The binder covers a surface of strands and loops, with a helix at one edge, on a bacterial DUF402 domain-containing protein. Aromatic side chains lie among charged ones across this patch. The binder is a 116-residue nanobody, with three binding loops (CDR1 to CDR3) on a supporting framework.

Target sequence: MLTKDDRERVIRHAPILRFDEREPFMPVKVGVEVFRKPERSPSFPRIVDVPQNASYTVEYAIWWDWDIQHLYELEHVWISVDGEDKVVNVEASWHGTYRRFPFWKEEEGHPVLYSQPGKHALAFDPREFPVMDTIEACTSQAGSMGLLVKDFFVKEFPAKTKDLDRAVESYLKAKAFQPTFKFEKVYRFPDDAFMNWHELKEYIPKRVREIVNQLSLQKQK

Starting nanobody sequence: EVQLVESGGGLVQAGGSLRLFCAASGFTFSNDVVAWLRQAPGKRREWVALILGDGSTLYADSVKDRFTISRDNAKNTVSLQMNSLKPEDTAIYFCARFPLGGSALWGQGTQVTVSS

Co-folded model of the target and the binder:
């Protein structure tokens, strides 16, 4: 459970996300952790940095339900803030690892990040996205991966079966889209999107099971 | 010992040119993101140009078409060609490497002064 002060810090500096105009998936929930010294992340394979010029770093584990290729989507942002309430560092997950942004834009203390169409990898500038790979993922590869089961959730997730993967693929093919690479759909997290990581970790398997049940009912049509 | 060392700074008249160099020792640039940033007195550090892992380049609007970043893997250097310099380009210029999975590495900086 977040303290009142930590909740205010999390909301004040939460990233603003810019999406492709046709992006079908928006974030659902955000698990957060506040670090006052370098420590191992509970949700990502790294030690979270707190730079010498920062008072704390907030880890935002952002849950989408869906990537265009699969069921399950969790991406990370790390935002470090100094004693004068200024953002001094931004890092994000990128294809299984993480990186520091060389720069970022801000709106009222909120770093602005760009989300890869359909895949939701996070960039400081949309020119970073591999255009042809992104188009392929959002079109011909939609739904191709079915349910994605991460090691972290192996015991809590439903079994990955051919029938489930086909249901996921059918759903995601209906969401296939041609990216525009115009990032004019702006997303700001509502205040009730934030929970601590432990709460999000419990939420994700329940949400995935709910989605799987809904897909089973729709498949009866 | 891993280091970045900038060179090529100096005093130049408005409209002139300079070429900055960033040399890596103790590692190779390879496919890392490498950026030039600058900081004028009393201002926040701002990005100027960067070269991505695939060789793509990005420029701040204020320097586009005047500055060119390039990477020479054989010499293990990144350079910044600065043309049509203006007094507002006066700053300390830093080279920085941004690897996947790890801390950014910064050079000490090199002073560029453009006289009006």
């Amino acid at each position: 459970m977040l303290t009142k002060d930590d909740r205010e810090r999390v909301i004040r500096h939460a990233p603003i996300l810019r999406f492709d105009e046709r992006e079908p998936f928006m974030p659902v929930k955000v698990g957060v952790e506040v670090f006052r010294k370098p420590e191992r992340s509970p949700s990502f394979p790294r030690i979270v940095d707190v730079p010498q010029n920062a008072s704390y770093t907030v880890e935002y584990a952002i849950w989408w339900d869906w990537d265009i290729q699969h069921l399950y989507e969790l991406e990370h942002v790390w935002i470090s803030v100094d004693g004068e309430d200024k953002v001094v560092n931004v890092e994000a997950s990128w294809h299984g690892t993480y990186r520091r942004f060389p720069f970022w834009k801000e709106e009222e203390g909120h770093p602005v990040l760009y989300s890869q169409p359909g895949k939701h990898a996070l960039a400081f500038d949309p020119r970073e996205f591999p255009v042809m790979d992104t188009i392929e993922a959002c079109t011909s590869q939609a739904g191709s991966m079915g349910l994605l089961v991460k090691d972290f959730f192996v015991k809590e997730f439903p079994a990955k079966t051919k029938d489930l993967d086909r249901a996921v693929e059918s759903y995601l093919k209906a969401k296939a889209f041609q990216p525009t690479f115009k990032f004019e759909k702006v997303y700001r997290f509502p205040d009730d999107a934030f929970m601590n990581w432990h709460e999000l970790k419990e939420y994700i398997p329940k949400r995935v099971r709910e989605i799987v049940n809904q897909l089973s009912l729709q498949k009866q049509k | 010992e891993v280091q970045l060392v900038e060179s090529g700074g100096g005093l130049v008249q408005a409209g002139g040119s300079l070429r900055l160099f960033c040399a890596a020792s103790g590692f190779t640039f390879s496919n890392d993101v490498v950026a030039w940033l600058r900081q004028a007195p009393g201002k926040r550090r701002e990005w100027v140009a960067l070269i991505l892992g695939d060789g793509s380049t990005l420029y701040a609007d204020s320097v586009k078409d005047r500055f060119t970043i390039s990477r020479d893997n054989a010499k293990n250097t990144v350079s910044l060609q600065m043309n049509s310099l203006k007094p507002e380009d006066t700053a300390i210029y830093f080279c920085a490497r941004f690897p996947l999975g790890g801390s950014a590495l910064w050079g000490q900086g090199t002073q560029v002064t453009v006289s009006s």

All structures and binding effects here are computational predictions, not measurements. Numbering runs sequentially along each chain instead of following an antibody scheme, and changes always refer to the nanobody. Each variant is built on, and compared with, the current lead, which is initially the starting design.

The first variant is V33I/L58D/G102S/A104P. Beforehand, V33 in CDR1 has no stable contact, L58 in CDR2 rests against target D125 and R127, and in CDR3, G102 grazes target Y98 while A104 meets target R100. Predicted affinity improves, and the variant becomes the current lead. I33 now reaches target R99 and F124, and D58 forms a salt bridge with target R127, though close to the like charge of D125. Nanobody L52, S56 and T57 also engage that arginine, while S102 and P104 keep their predecessors' contacts. The added contacts plausibly explain the gain, but no single change can be credited.

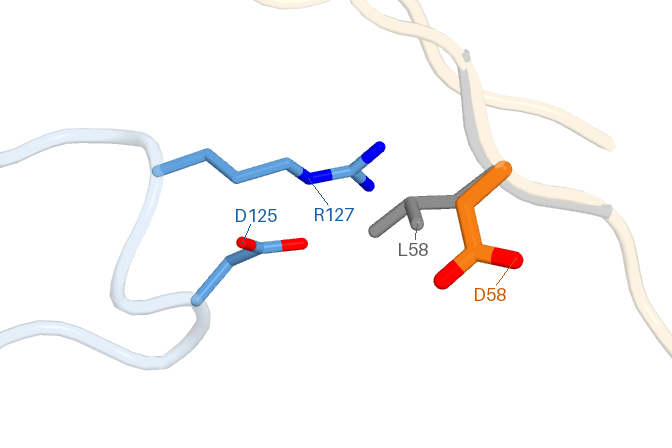
L58D beside target D125 and R127, with the earlier binder overlaid on the new pose (old side chain gray, new one orange, target residues blue). Here and below, any dashes link polar atoms that lie close in one sampled model; the text counts only contacts that most of the models share.

L50I/L52I/F98Y/P104R alters two CDR2 leucines, which both touch target F124, with L52 also reaching R127 and E128. In CDR3, F98 lies against target R100, F101 and P102, and P104 against target R100. The changes are predicted to hurt binding severely. No reliable pose emerges, so the cause is unresolved, although an arginine beside target R100 could be repelled.

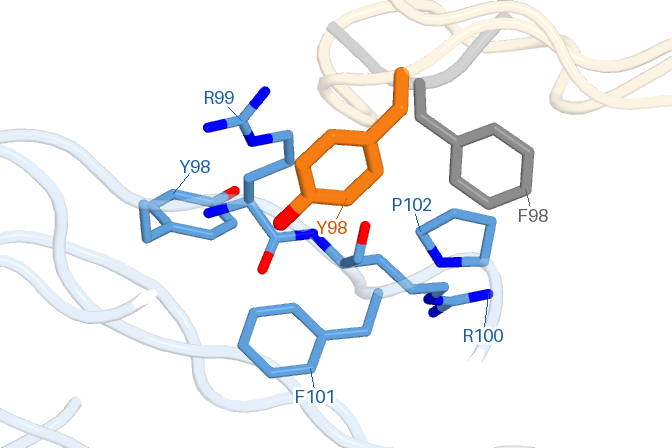
F98Y overlaid on the earlier pose, with target residues Y98 through P102.

L50V shortens the leucine that contacts target F124. For this binder, the change is predicted to help binding, and it is carried forward. V50 sits against target F103 instead, and nanobody L52 gains contact with target D125. A smaller side chain may let CDR2 settle more closely onto the surface.

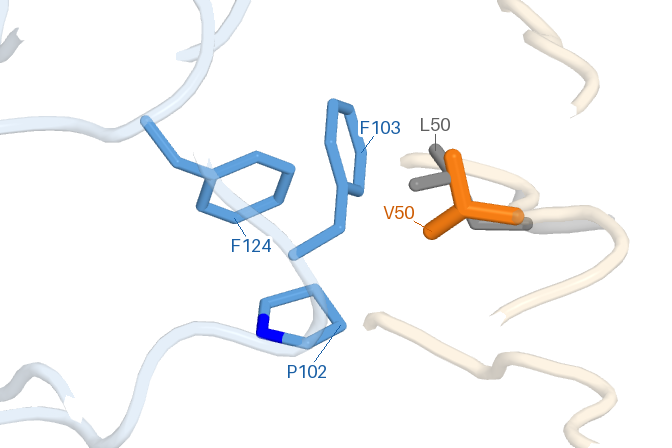
L50V with target P102, F103 and F124.

F98Q puts a polar amide in place of the ring lying on target R100, F101 and P102. The resulting complex is likely far looser than that of the current lead. It has no dependable pose, suggesting that glutamine cannot replace the flat, nonpolar face that phenylalanine offers these residues.

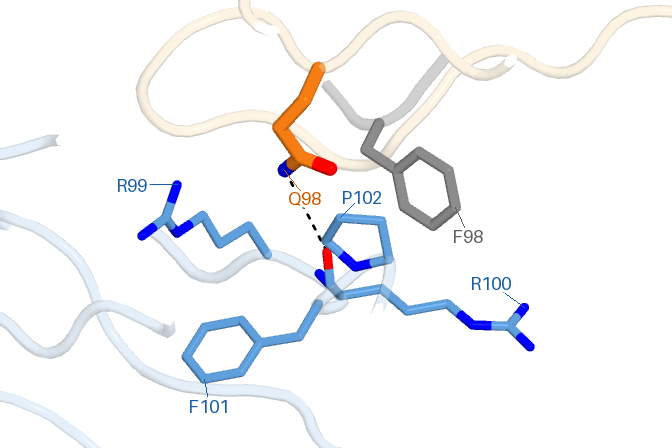
F98Q with target R99, R100, F101 and P102.

L100V trims a CDR3 leucine that spans target W94, T97 and R99. Computed affinity falls. Valine keeps the first two contacts but loses R99, as does nanobody I33, and nanobody G101 loses hydrogen bonds to target T97 and Y98. Leucine's reach appears to help seat the neighboring loop backbone.

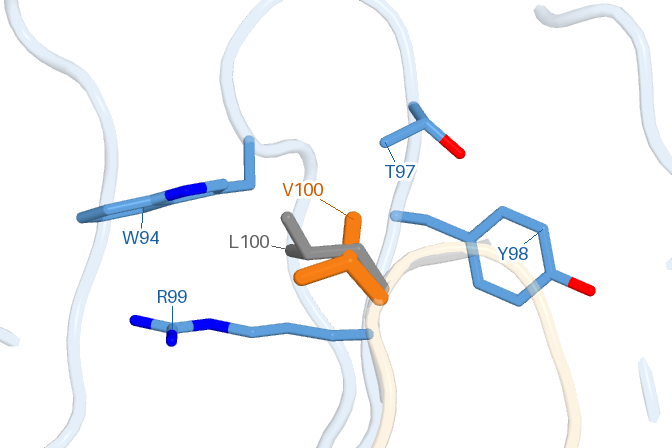
L100V with target W94, T97, Y98 and R99.

I33L/L52T/F98Y/P104N replaces the residues contacting target R99 and F124 (I33), F124, D125 and R127 (L52), R100 through P102 (F98), and R100 (P104). The combination is expected to hurt binding badly, and no convincing pose is found. It shares F98Y with an earlier large loss, which casts suspicion on the added hydroxyl without isolating it.

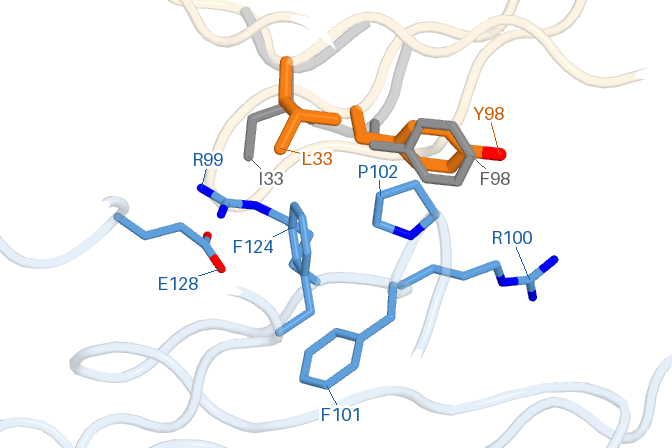
F98Y and I33L overlaid on the earlier pose, with target R99 through P102, F124 and E128.

L52Q/F98L/P99L/L100T changes L52, which lies on target F124, D125 and R127, along with three consecutive CDR3 residues. Of these, F98 covers target R100 through P102, P99 only brushes target Y98 and R99, and L100 meets target W94, T97 and R99. This set is predicted to hinder binding greatly, and the model cannot place the nanobody with confidence. Losing nonpolar surface and a loop-stiffening proline together may be responsible.

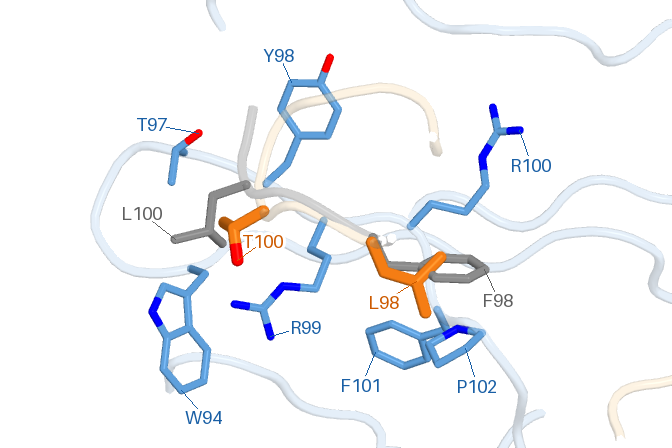
L100T and F98L overlaid on the earlier pose, with target W94 and T97 through P102.

V50M lengthens the side chain next to target F103. The modelled complex is likely much looser. Methionine touches target F124 instead, and nanobody L52 loses target D125, restoring the pattern seen with leucine at position 50. Long side chains here seem to hold CDR2 away from the target, though the contacts alone do not explain the size of the loss.

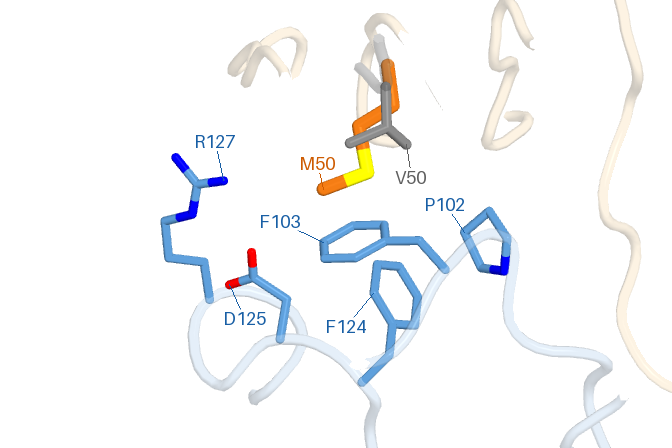
V50M with target P102, F103, F124, D125 and R127.

F98Q/G101F removes the ring on target R100 through P102 and enlarges the glycine whose backbone hydrogen-bonds to target T97 and Y98. Predicted affinity drops sharply, and the pose shifts. Q98 lies along target F101 through F103 and hydrogen-bonds to the F103 backbone, while the new phenylalanine finds no lasting partner. Nanobody A35 and L37 pick up target F103 and I33 gains target E128, but other contacts with target W94, R99 and F124 disappear. The new contacts apparently cannot replace the original seating of CDR3.

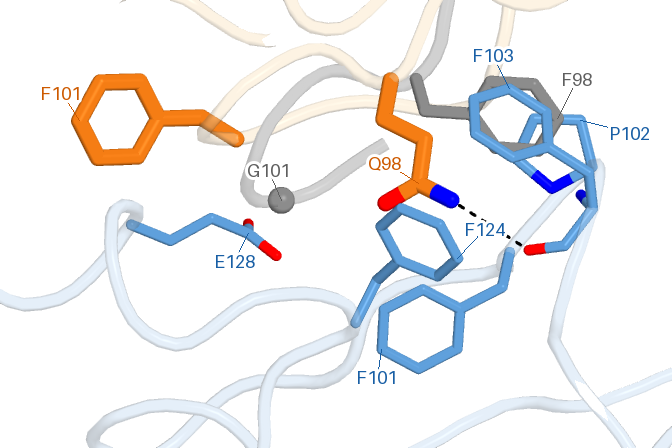
F98Q and G101F near target F101, P102, F103, F124 and E128, with the earlier binder overlaid on the new pose.

L52H/S56P/P99D/G101R affects two CDR2 residues touching target R127, the proline skimming target Y98 and R99, and the glycine bonded to target T97 and Y98. These changes are computed to hurt binding heavily. Without a trustworthy pose the reason is uncertain, but adding one proline, removing another and replacing a glycine could distort both loops.

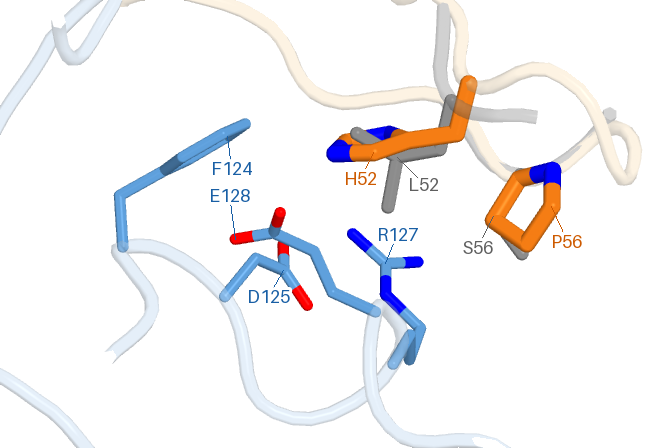
L52H and S56P overlaid on the earlier pose, with target F124, D125, R127 and E128.

D54S/S56I alters CDR2 where D54 makes glancing contact with target R127 and S56 rests on it. The pair is predicted to be about binding-neutral and is not kept. I56 still touches that arginine and S54 has no stable partner, while nanobody L52 loses target D125 and T57 loses its hydrogen bond to target R127. Isoleucine's larger surface may offset these losses.

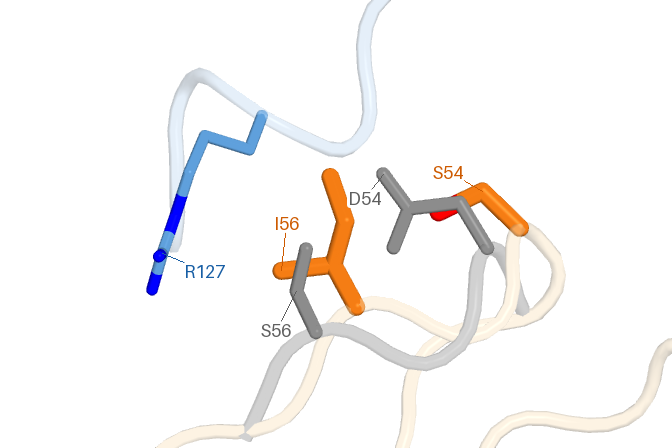
S56I and D54S with target R127.

I33E/V50M replaces the isoleucine on target R99 and F124 and the valine on target F103. The complex is expected to be far looser, and its pose is undetermined. V50M alone already causes a large predicted loss, so the effect of glutamate cannot be separated.

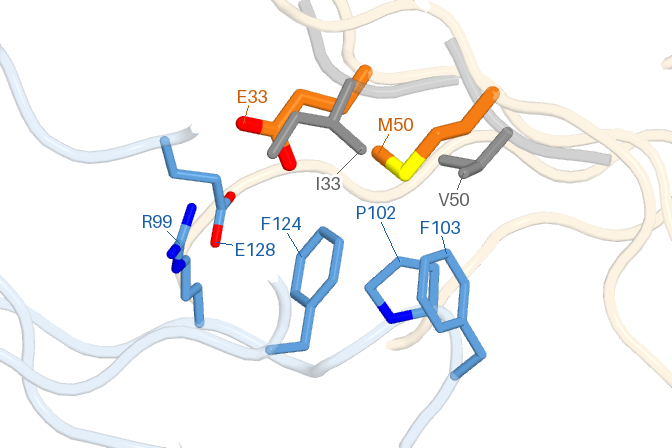
I33E and V50M with target R99, P102, F103, F124 and E128.

F98W enlarges the ring against target R100, F101 and P102. Computed affinity is greatly reduced, with no reliable pose. Since glutamine also fares poorly, the site probably requires phenylalanine's particular size and shape, and aromatic character alone is insufficient.

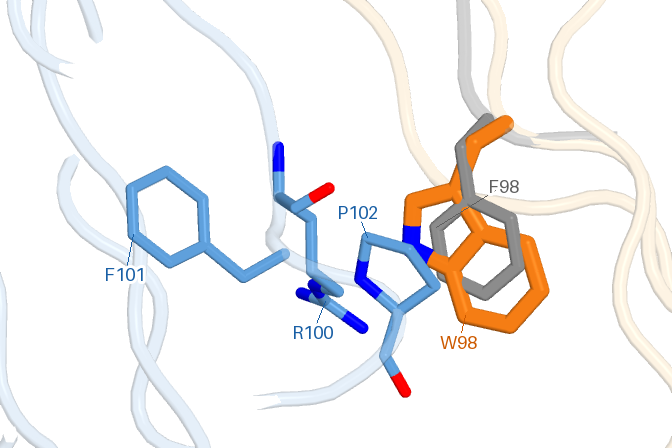
F98W with target R100, F101 and P102.

In T57D/G101M/S102W/P104N, the original T57 bonds through its backbone to target R127, and G101 does so to target T97 and Y98. S102 grazes target Y98, and P104 meets target R100. The changes are predicted to hurt binding severely and leave the pose unsettled. Added bulk may crowd CDR3 against the target strand, but no change is isolated.

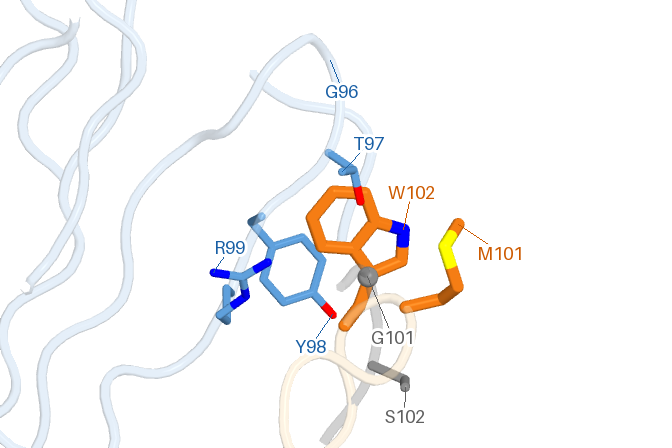
S102W and G101M overlaid on the earlier pose, with target G96, T97, Y98 and R99.

T57K tests the residue whose backbone hydrogen-bonds to target R127. For this binder, the change is modelled as roughly neutral for binding, and the current lead stays. Lysine retains the bond, as expected of an interaction that does not use the side chain.

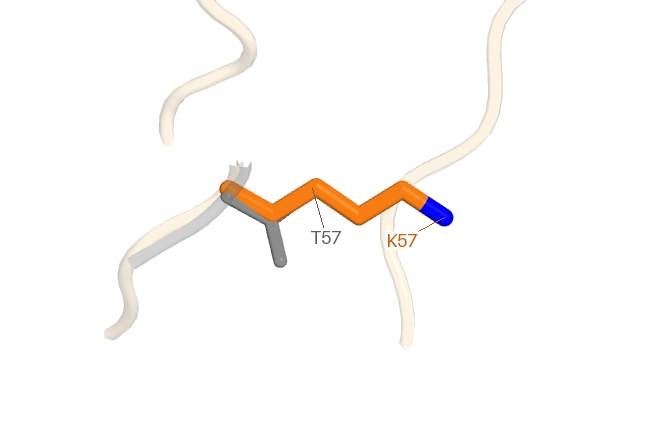
T57K, with no target residue close enough to be drawn.

V50T/D58S changes the valine on target F103 and the aspartate near target D125, which in the current lead no longer shows its salt bridge to target R127. The predicted complex is likely tighter, and this variant becomes the current lead. T50 touches both target F103 and F124, S58 contacts target F103 and hydrogen-bonds to D125 and R127, and nanobody L52 regains target E128. Serine probably relieves charge repulsion while threonine preserves valine's compact shape, although their contributions are not separated.

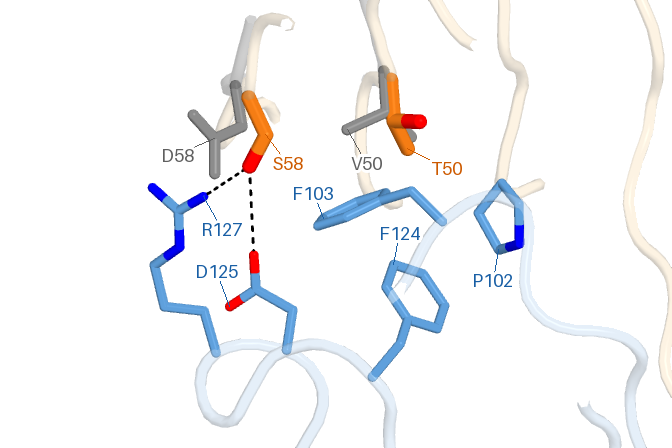
D58S and V50T with target P102, F103, F124, D125 and R127.

A35G/S56Q/L100I/P104R replaces residues that lightly touch target P102 (A35) or lie against target R127 (S56), W94, T97 and R99 (L100), and R100 (P104). Predicted affinity is much reduced, and no credible pose results. Isoleucine branches near the backbone, as the unfavorable valine at position 100 does, and arginine again approaches target R100, but either explanation is tentative.

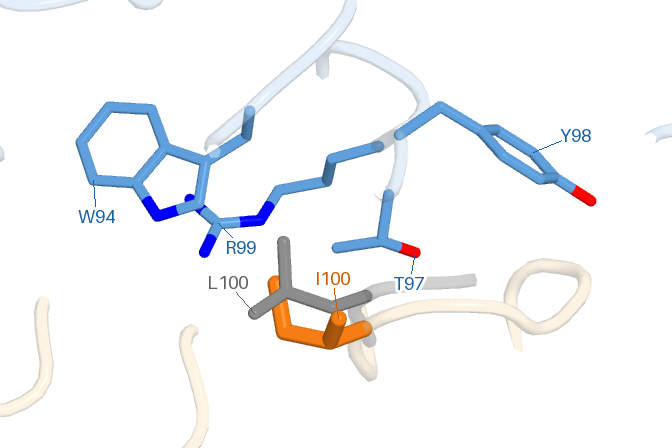
L100I overlaid on the earlier pose, with target W94, T97, Y98 and R99.

The best design overall is the V50T/D58S variant, which differs from the start by V33I/L50T/L58S/G102S/A104P. Its predicted binding is far better than that of the starting design, and its interface is modelled with confidence.

Final nanobody sequence: EVQLVESGGGLVQAGGSLRLFCAASGFTFSNDIVAWLRQAPGKRREWVATILGDGSTSYADSVKDRFTISRDNAKNTVSLQMNSLKPEDTAIYFCARFPLGSSPLWGQGTQVTVSS

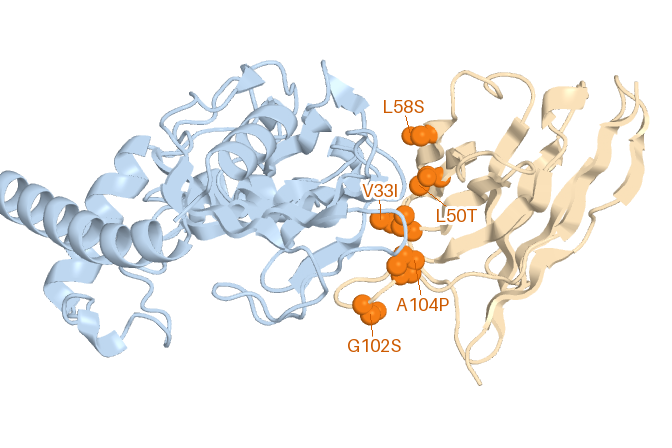
The whole final complex, with the target pale blue, the nanobody pale orange and side chains that differ from the start as orange spheres.

The predictions favor a CDR3 that follows the target from T97 to P102. Phenylalanine is preferred at nanobody position 98 and leucine at 100, with G101 supplying backbone hydrogen bonds. Around target F103 and F124, they favor a compact valine or threonine at position 50, accompanied in the best design by I33 and L52. Next to target D125 and R127, a small neutral side chain such as S58 can hydrogen-bond to both charges. The framework contributes W47 against target P102 and F103, and R44 in salt bridges with target D82 and E84, though neither is varied.

Positions 54, 56 and 57 appear more tolerant. The predictions argue against methionine at 50, glutamine or tryptophan at 98, and valine at 100. Large side chains at 101, arginine at 104 and an acid at 58 also warrant caution, although that evidence comes only from combined changes.